Student: The surface this nanobody covers is part helix and part loop, and it belongs to a chemosensory protein from Pierini butterflies.

The target sequence is: MKLLLLSSLLVAAVAHKCGYFTTADDHYDVAALLKDPVQVKYHMDCFVGRRICEPFSFSYKKNMPEAIPTACLRCTDGQKHMWNIFLNGLKKDYPTEYLAFQQKYDRHHIFLDDLMKAVKDY

The starting nanobody is: QVQLQESGGGLVQAGGSLRLSCAASGSVLVYPSTDWDRQAPGKQRELVATINNNGRTAYADSVKGRFTISRDNAKNTVYLQMNSLKPEDTAVYYCNAFAFPEPGVSYNYWGQGTQVTVSS

Modelled complex:
Amino acid sequence: MKLLLLSSLLVAAVAHKCGYFTTADDHYDVAALLKDPVQVKYHMDCFVGRRICEPFSFSYKKNMPEAIPTACLRCTDGQKHMWNIFLNGLKKDYPTEYLAFQQKYDRHHIFLDDLMKAVKDY
Amino acid sequence: QVQLQESGGGLVQAGGSLRLSCAASGSVLVYPSTDWDRQAPGKQRELVATINNNGRTAYADSVKGRFTISRDNAKNTVYLQMNSLKPEDTAVYYCNAFAFPEPGVSYNYWGQGTQVTVSS
């Protein structure tokens, strides 16, 4: 007697391969971070490769090479909210850091605007 | 696996035009962007043009206004229209795409290249 295990395994395998990014905290207060220029520089140095990342910053950096070109396709809602606050705040208040970020992850200027659009309502 | 196949290269006189094609085949993967690169003899490989999934494009300064990258998602093909060709455009042209088959995994695919030769 054949069980329906094959269909259950296919569903589980598809869900597993379409999983979301993980982070240290999907609800970290990025707005508060943006008010502290020392903390902004500390994390940006990790993100753009000016220093070796500690585990907390790396938990976000590791996703950036995929999240940016795909416009956050695998982001949770909390992660989309963090991206929205981060990109808008960085662009407004830290333009030199925004340019460095863009140089590292979007040097041809074809991804970040689409990402900002994709997360704007989160 | 994914395979990229370039076509459309050849010999053309200066001022002429060619259209290169990059057809992708194989497994179903998301390609956030596709690039055309070129390498002339004795020179480093350089980006010529790039296009993302939403149709945003960028070009090297040396080809801006003469070359146009486009895509046909139904055919899974990216094109490079090359107009007003110069002898300096002589190179092997490669298409290249990144894919993300799983979270945290990236893979870079290259075609074998197509020769473009522009005579004076």
């Amino acid at each position: 007697m054949k069980l329906l295990l094959l269909s259950s395994l296919l569903v589980a395998a598809v869900a597993h391969k379409c999983g979301y990014f993980t982070t240290a905290d999907d609800h970290y207060d990025v707005a508060a971070l943006l008010k502290d220029p020392v903390q902004v520089k500390y994390h940006m140095d990790c993100f753009v490769g000016r220093r070796i990342c500690e585990p907390f910053s790396f938990s976000y950096k590791k996703n950036m090479p995929e999240a940016i070109p795909t416009a956050c396709l695998r982001c949770t809602d909390g992660q989309k909210h963090m991206w929205n606050i981060f990109l808008n705040g960085l662009k407004k208040d830290y333009p030199t850091e925004y340019l460095a970020f863009q140089q590292k992850y979007d040097r041809h200027h074809i991804f970040l605007d689409d990402l900002m659009k994709a997360v704007k309502d989160y | 696996q994914v395979q990229l196949q370039e076509s459309g290269g050849g010999l053309v006189q200066a001022g002429g035009s060619l259209r290169l094609s990059c057809a992708a085949s194989g497994s179903v993967l998301v390609y956030p962007s596709t690039d055309w690169d070129r390498q002339a003899p004795g020179k480093q490989r350089e980006l010529v043009a790039t296009i993302n999934n939403n149709g945003r494009t960028a070009y090297a300064d040396s080809v801006k206004g003469r070359f146009t990258i486009s895509r046909d998602n139904a055919k899974n093909t990216v094109y490079l229209q090359m107009n007003s060709l110069k002898p300096e455009d002589t190179a092997v042209y490669y298409c290249n795409a990144f894919a993300f088959p799983e979270p945290g995994v990236s893979y870079n695919y290259w075609g074998q290249g197509t020769q473009v030769t522009v005579s004076s």

Numbering runs sequentially along each chain, with no antibody scheme. How do the two meet?

Tutor: All structures and binding effects here are computed, and none is measured. The binder's CDR3 lies across target residues P65, E66, T70 and R74. CDR2 and framework residue L47 cover the target's H108, I110, F111 and D114, while CDR1 reaches its P69 and F111. Each variant is compared with the baseline, the best design so far.

Student: How does N54I, in CDR2, affect the bound state?

Tutor: It is predicted to destabilise it greatly. The binder's N54 rests against target D114 and hydrogen-bonds to it. Isoleucine keeps the contact but cannot make the bond, which probably leaves the carboxylate partly covered without a polar partner there. N54 stays.

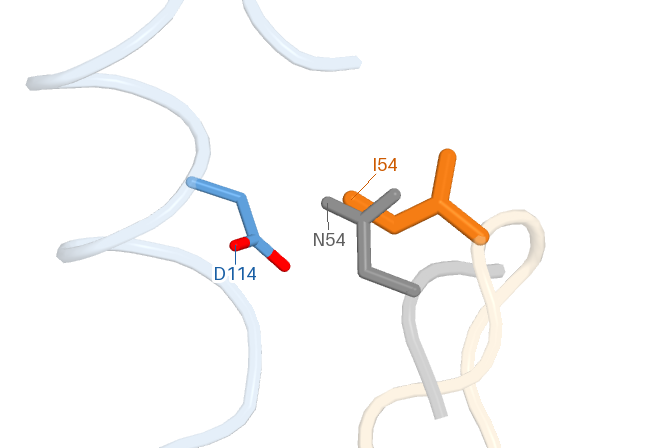
N54I beside target D114, with the old side chain in gray, the new one in orange and the target in blue. Each close-up shows one of several predicted models, with close polar atoms joined by dashes; only those that persist from model to model count as bonds in the text.

Student: Does T57S, also in CDR2, make this a better binder?

Tutor: Yes, by prediction it does. Threonine and serine both just graze target I110, but the binder's P32 gains a contact with target T70. Removing a methyl group may let the binder settle differently, though the local contacts offer no clear explanation. T57S enters the baseline.

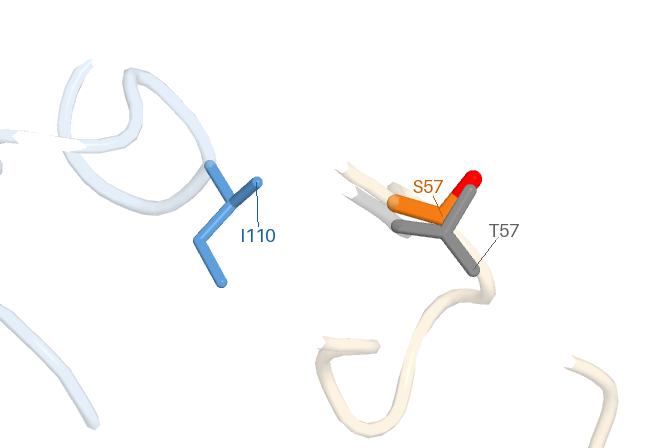
T57S with target I110.

Student: What's the verdict on P103N, in CDR3?

Tutor: Unfavorable, with much weaker binding expected. The binder's P103 sits against target G19 and R74, whereas the asparagine variant cannot be placed reliably on the target. Proline restricts the backbone, so losing it may loosen the loop as well as remove a snug contact.

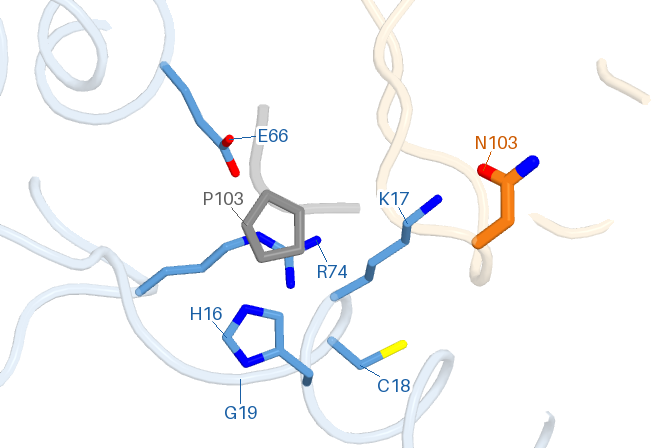
P103N overlaid on the earlier pose, near target C18, G19, E66 and R74.

Student: What is the net effect of P103L at the same position?

Tutor: A large predicted loss in binding. Again no dependable bound arrangement replaces the one in which proline meets target G19 and R74. Since a polar and a nonpolar replacement both fare badly, I infer that proline's compact ring and backbone constraint matter more than hydrophobicity alone. P103 stays.

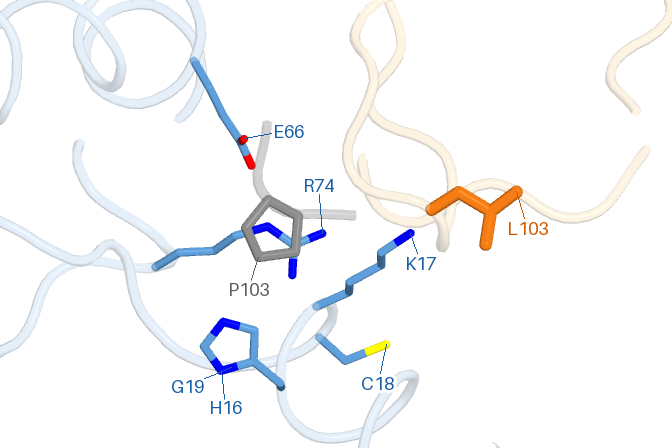
P103L overlaid on the earlier pose, near target C18, G19, E66 and R74.

Student: Could L29F, in CDR1, boost affinity?

Tutor: Yes, the model suggests it does. Leucine has no consistent target contact, while phenylalanine lies against target L73 and R74. A broad aromatic ring suits both a leucine and the long hydrocarbon stem of an arginine, which plausibly explains the gain.

Other contacts shift too. The binder's P32 trades target T70 for F111, N52 settles against target I110, and F98 reaches target P69. Meanwhile the binder's R56 loses its close packing with target D114, and F100 leaves target P65. L29F is carried forward.

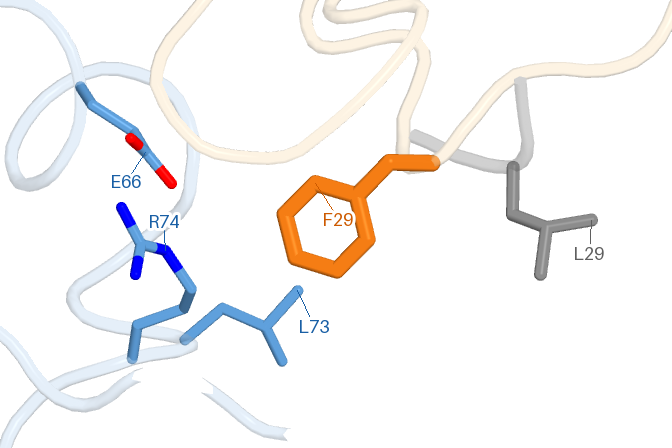
L29F with target E66, L73 and R74.

Student: Would the E102R variant, changed in CDR3, bind more weakly or more strongly than the baseline?

Tutor: More weakly, according to the prediction. The glutamate has no regular partner, and arginine only brushes target E66 and R74. The binder's P32 moves from target F111 back to T70, R56 packs against target D114 again, and the F100 backbone hydrogen-bonds to target R74. However, the binder's F29 loses target L73 and R74. A positive charge near R74 may disturb the site that the ring occupies. E102 stays.

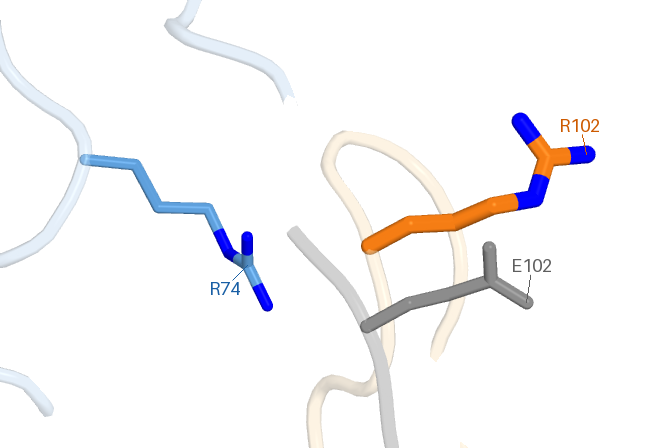
E102R near target R74, with the earlier binder overlaid on the new pose.

Student: What does F100Q, in CDR3, do to the bound state?

Tutor: It destabilises it severely in the prediction. The binder's F100 covers target E66 and T70, and with glutamine no convincing placement emerges. Those target residues are polar, but they also present carbon surfaces, which a flat ring probably covers better than a flexible amide can. We keep F100.

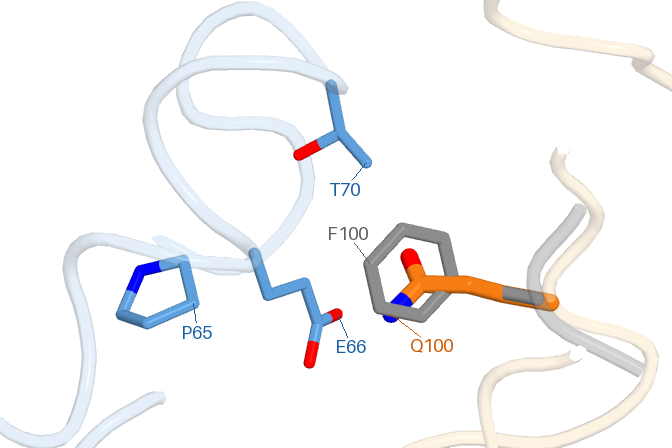
F100Q overlaid on the earlier pose, with target P65, E66 and T70.

Student: Is the binder any better with P101I, next door?

Tutor: No, it is predicted to be no different. Neither proline nor isoleucine makes a lasting target contact here. Unlike P103, this proline seems dispensable, but replacing it brings no benefit, so the baseline stands.

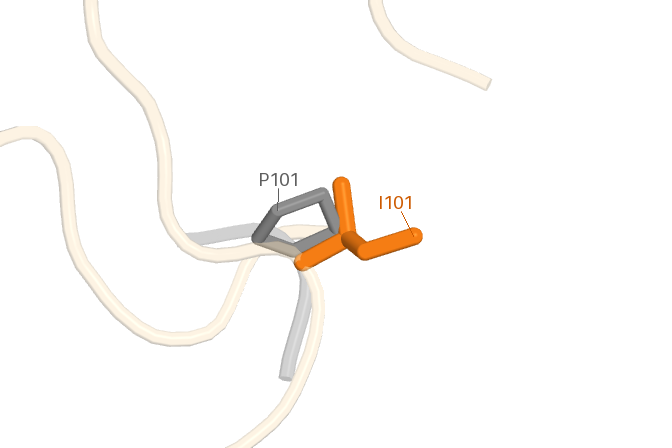
P101I, with no target residue close enough to draw.

Student: And the verdict on V30G, in CDR1?

Tutor: Unfavorable: computed binding is far weaker. Valine only skims target T70, and glycine loses even that. The binder's P32 shifts from target F111 to T70, N52 loses its packing with target I110, and F98 leaves target P69. The binder's F100 gains target P65 and a backbone hydrogen bond to R74, apparently without compensating. So slight a direct contact hardly explains the loss, and I suspect glycine makes CDR1 too flexible. V30 stays.

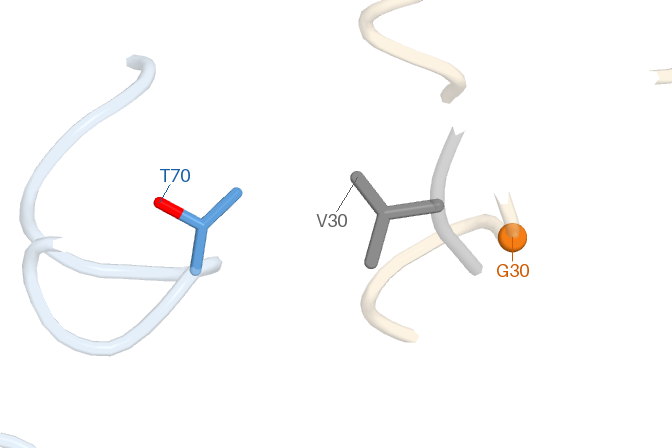
V30G with target T70.

Student: What is the net effect of P32D, also in CDR1?

Tutor: A large net loss in modelled binding. The binder's P32 nestles against target P69 and F111, both nonpolar. With aspartate, the binder takes a different pose and forms a salt bridge to target K17. The original patch probably cannot accommodate a charge, and a salt bridge elsewhere does not make up for it. P32 is retained.

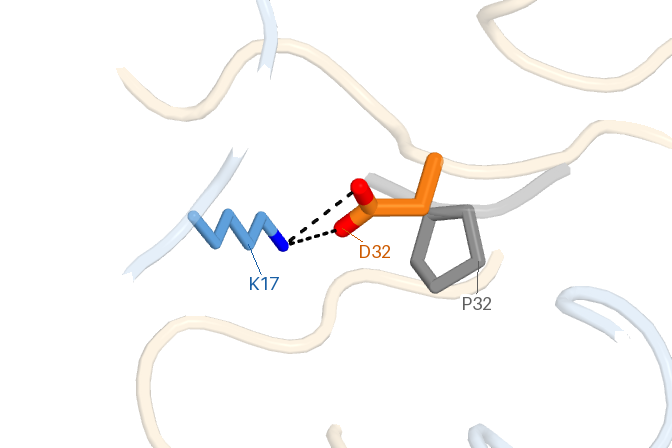
P32D and target K17, with the earlier binder overlaid on the new pose.

Student: Could Y31I, in the same loop, raise affinity?

Tutor: Yes, it is expected to. Neither tyrosine nor isoleucine engages the target consistently, and the only contact change is that the binder's F100 loses target T70. The contacts therefore don't explain the gain, although an effect on the shape of CDR1 is possible. Y31I joins the baseline.

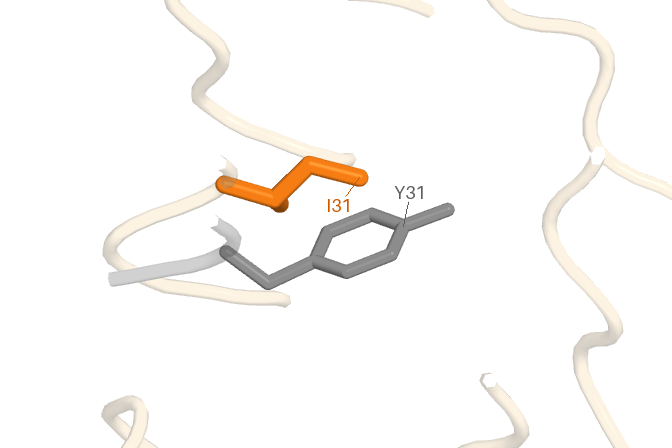
Y31I, with no target residue close enough to draw.

Student: Would the P32V variant bind more weakly or more strongly than this baseline?

Tutor: Probably neither, as the two are predicted to be roughly equal. Valine keeps proline's contacts with target P69 and F111 and adds T70, while the binder's F100 gains target P69 and T70. Extra contacts need not mean tighter binding. Taken with P32D, this suggests the site wants a small nonpolar side chain, not necessarily proline. The baseline keeps P32.

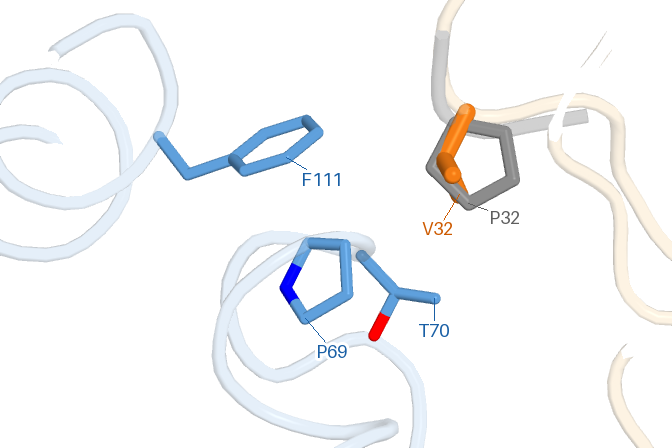
P32V with target P69, T70 and F111.

Student: How would you describe the impact of I51V, in CDR2, on the bound state?

Tutor: It is essentially unaltered in the prediction. Isoleucine and valine each make only marginal contact with target I110, so the missing carbon seems to contribute little. I51 stays.

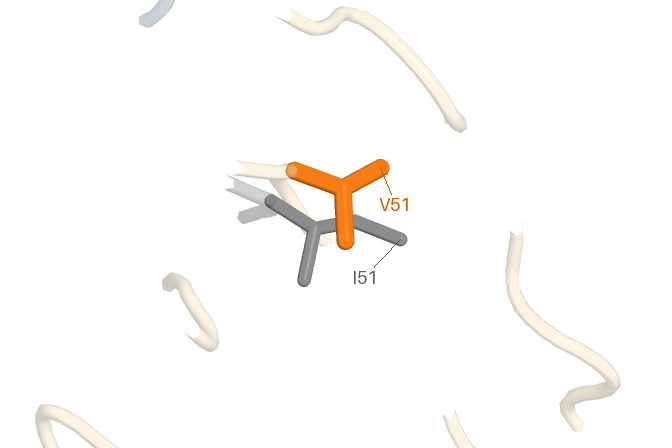
I51V, with no target residue close enough to draw.

Student: Does S57G make a better binder?

Tutor: No, the computed binding is about the same. Glycine, like serine, sits at the fringe of target I110. The hydroxyl appears unnecessary, and both residues lack threonine's branching, which may be what matters here. S57 stays.

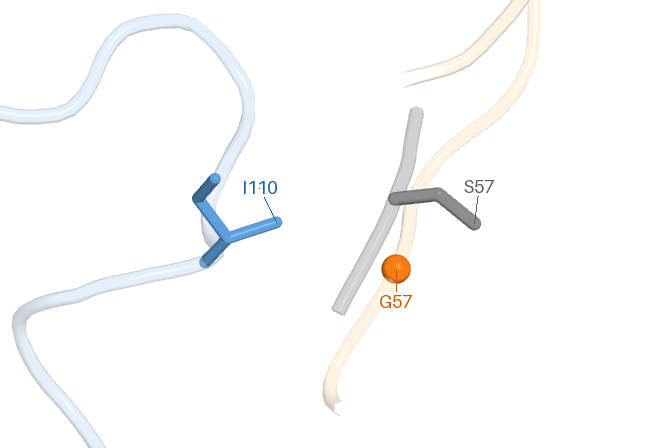
S57G with target I110.

Student: What's the verdict on V30A, back in CDR1?

Tutor: Indifferent, with no real change predicted. Alanine grazes target T70 as valine does, and the binder's F100 regains its contact with T70. This fits the flexibility explanation for V30G, since even a methyl side chain restrains the backbone more than glycine does. V30 remains.

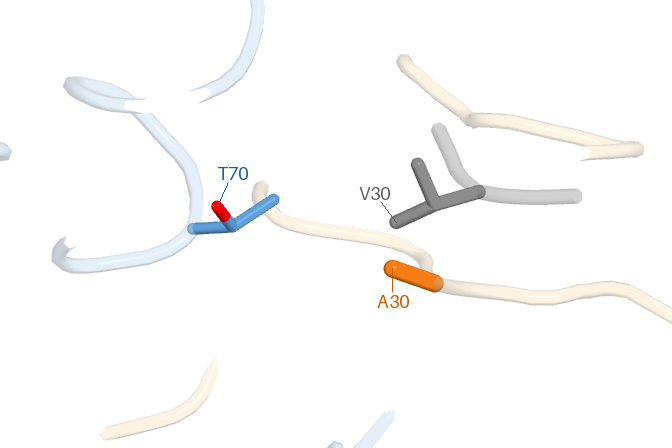
V30A with target T70.

Student: Which design comes out best overall?

Tutor: The one carrying L29F+Y31I+T57S. It is predicted to bind far better than the starting nanobody, and its interface is modelled with confidence.

Its sequence is: QVQLQESGGGLVQAGGSLRLSCAASGSVFVIPSTDWDRQAPGKQRELVATINNNGRSAYADSVKGRFTISRDNAKNTVYLQMNSLKPEDTAVYYCNAFAFPEPGVSYNYWGQGTQVTVSS

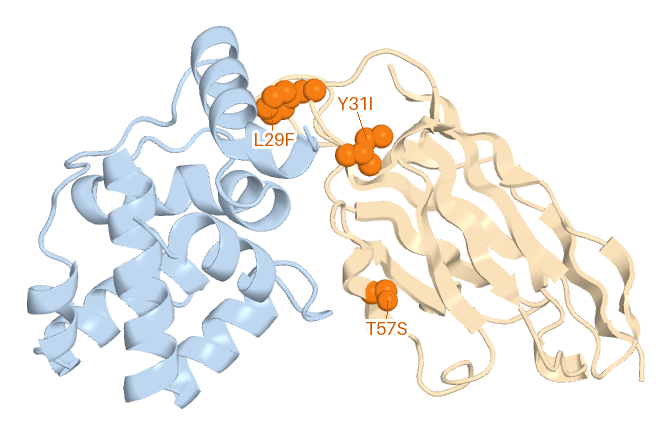
The whole final complex, with the target in pale blue, the binder in pale orange and the side chains of L29F+Y31I+T57S as orange spheres.

Student: So what does this target want from a binder?

Tutor: The predictions favor aromatic and compact nonpolar side chains over one part of the site. In the final design, the binder's F29 lies against target V14, C18, L73 and R74, F100 against target E66, and P103 against target C18 and R74. A small nonpolar residue at binder position 32, proline or valine, suits target P69 and F111.

Around target D114 they favor polar partners: hydrogen bonds from the binder's N52 and N54, and a salt bridge from R56. Of these, only N54 is tested by substitution. The binder's S33, L47, T50, F98 and G104 also make contacts, but their preferences remain untested.

At the margins, the predictions prefer isoleucine to tyrosine at binder position 31 and serine or glycine to threonine at 57, while tolerating valine at 51, isoleucine at 101 and alanine at 30. They argue against glycine at 30, aspartate at 32, arginine at 102, and giving up the hydrogen bond at 54, the aromatic ring at 100 or the proline at 103.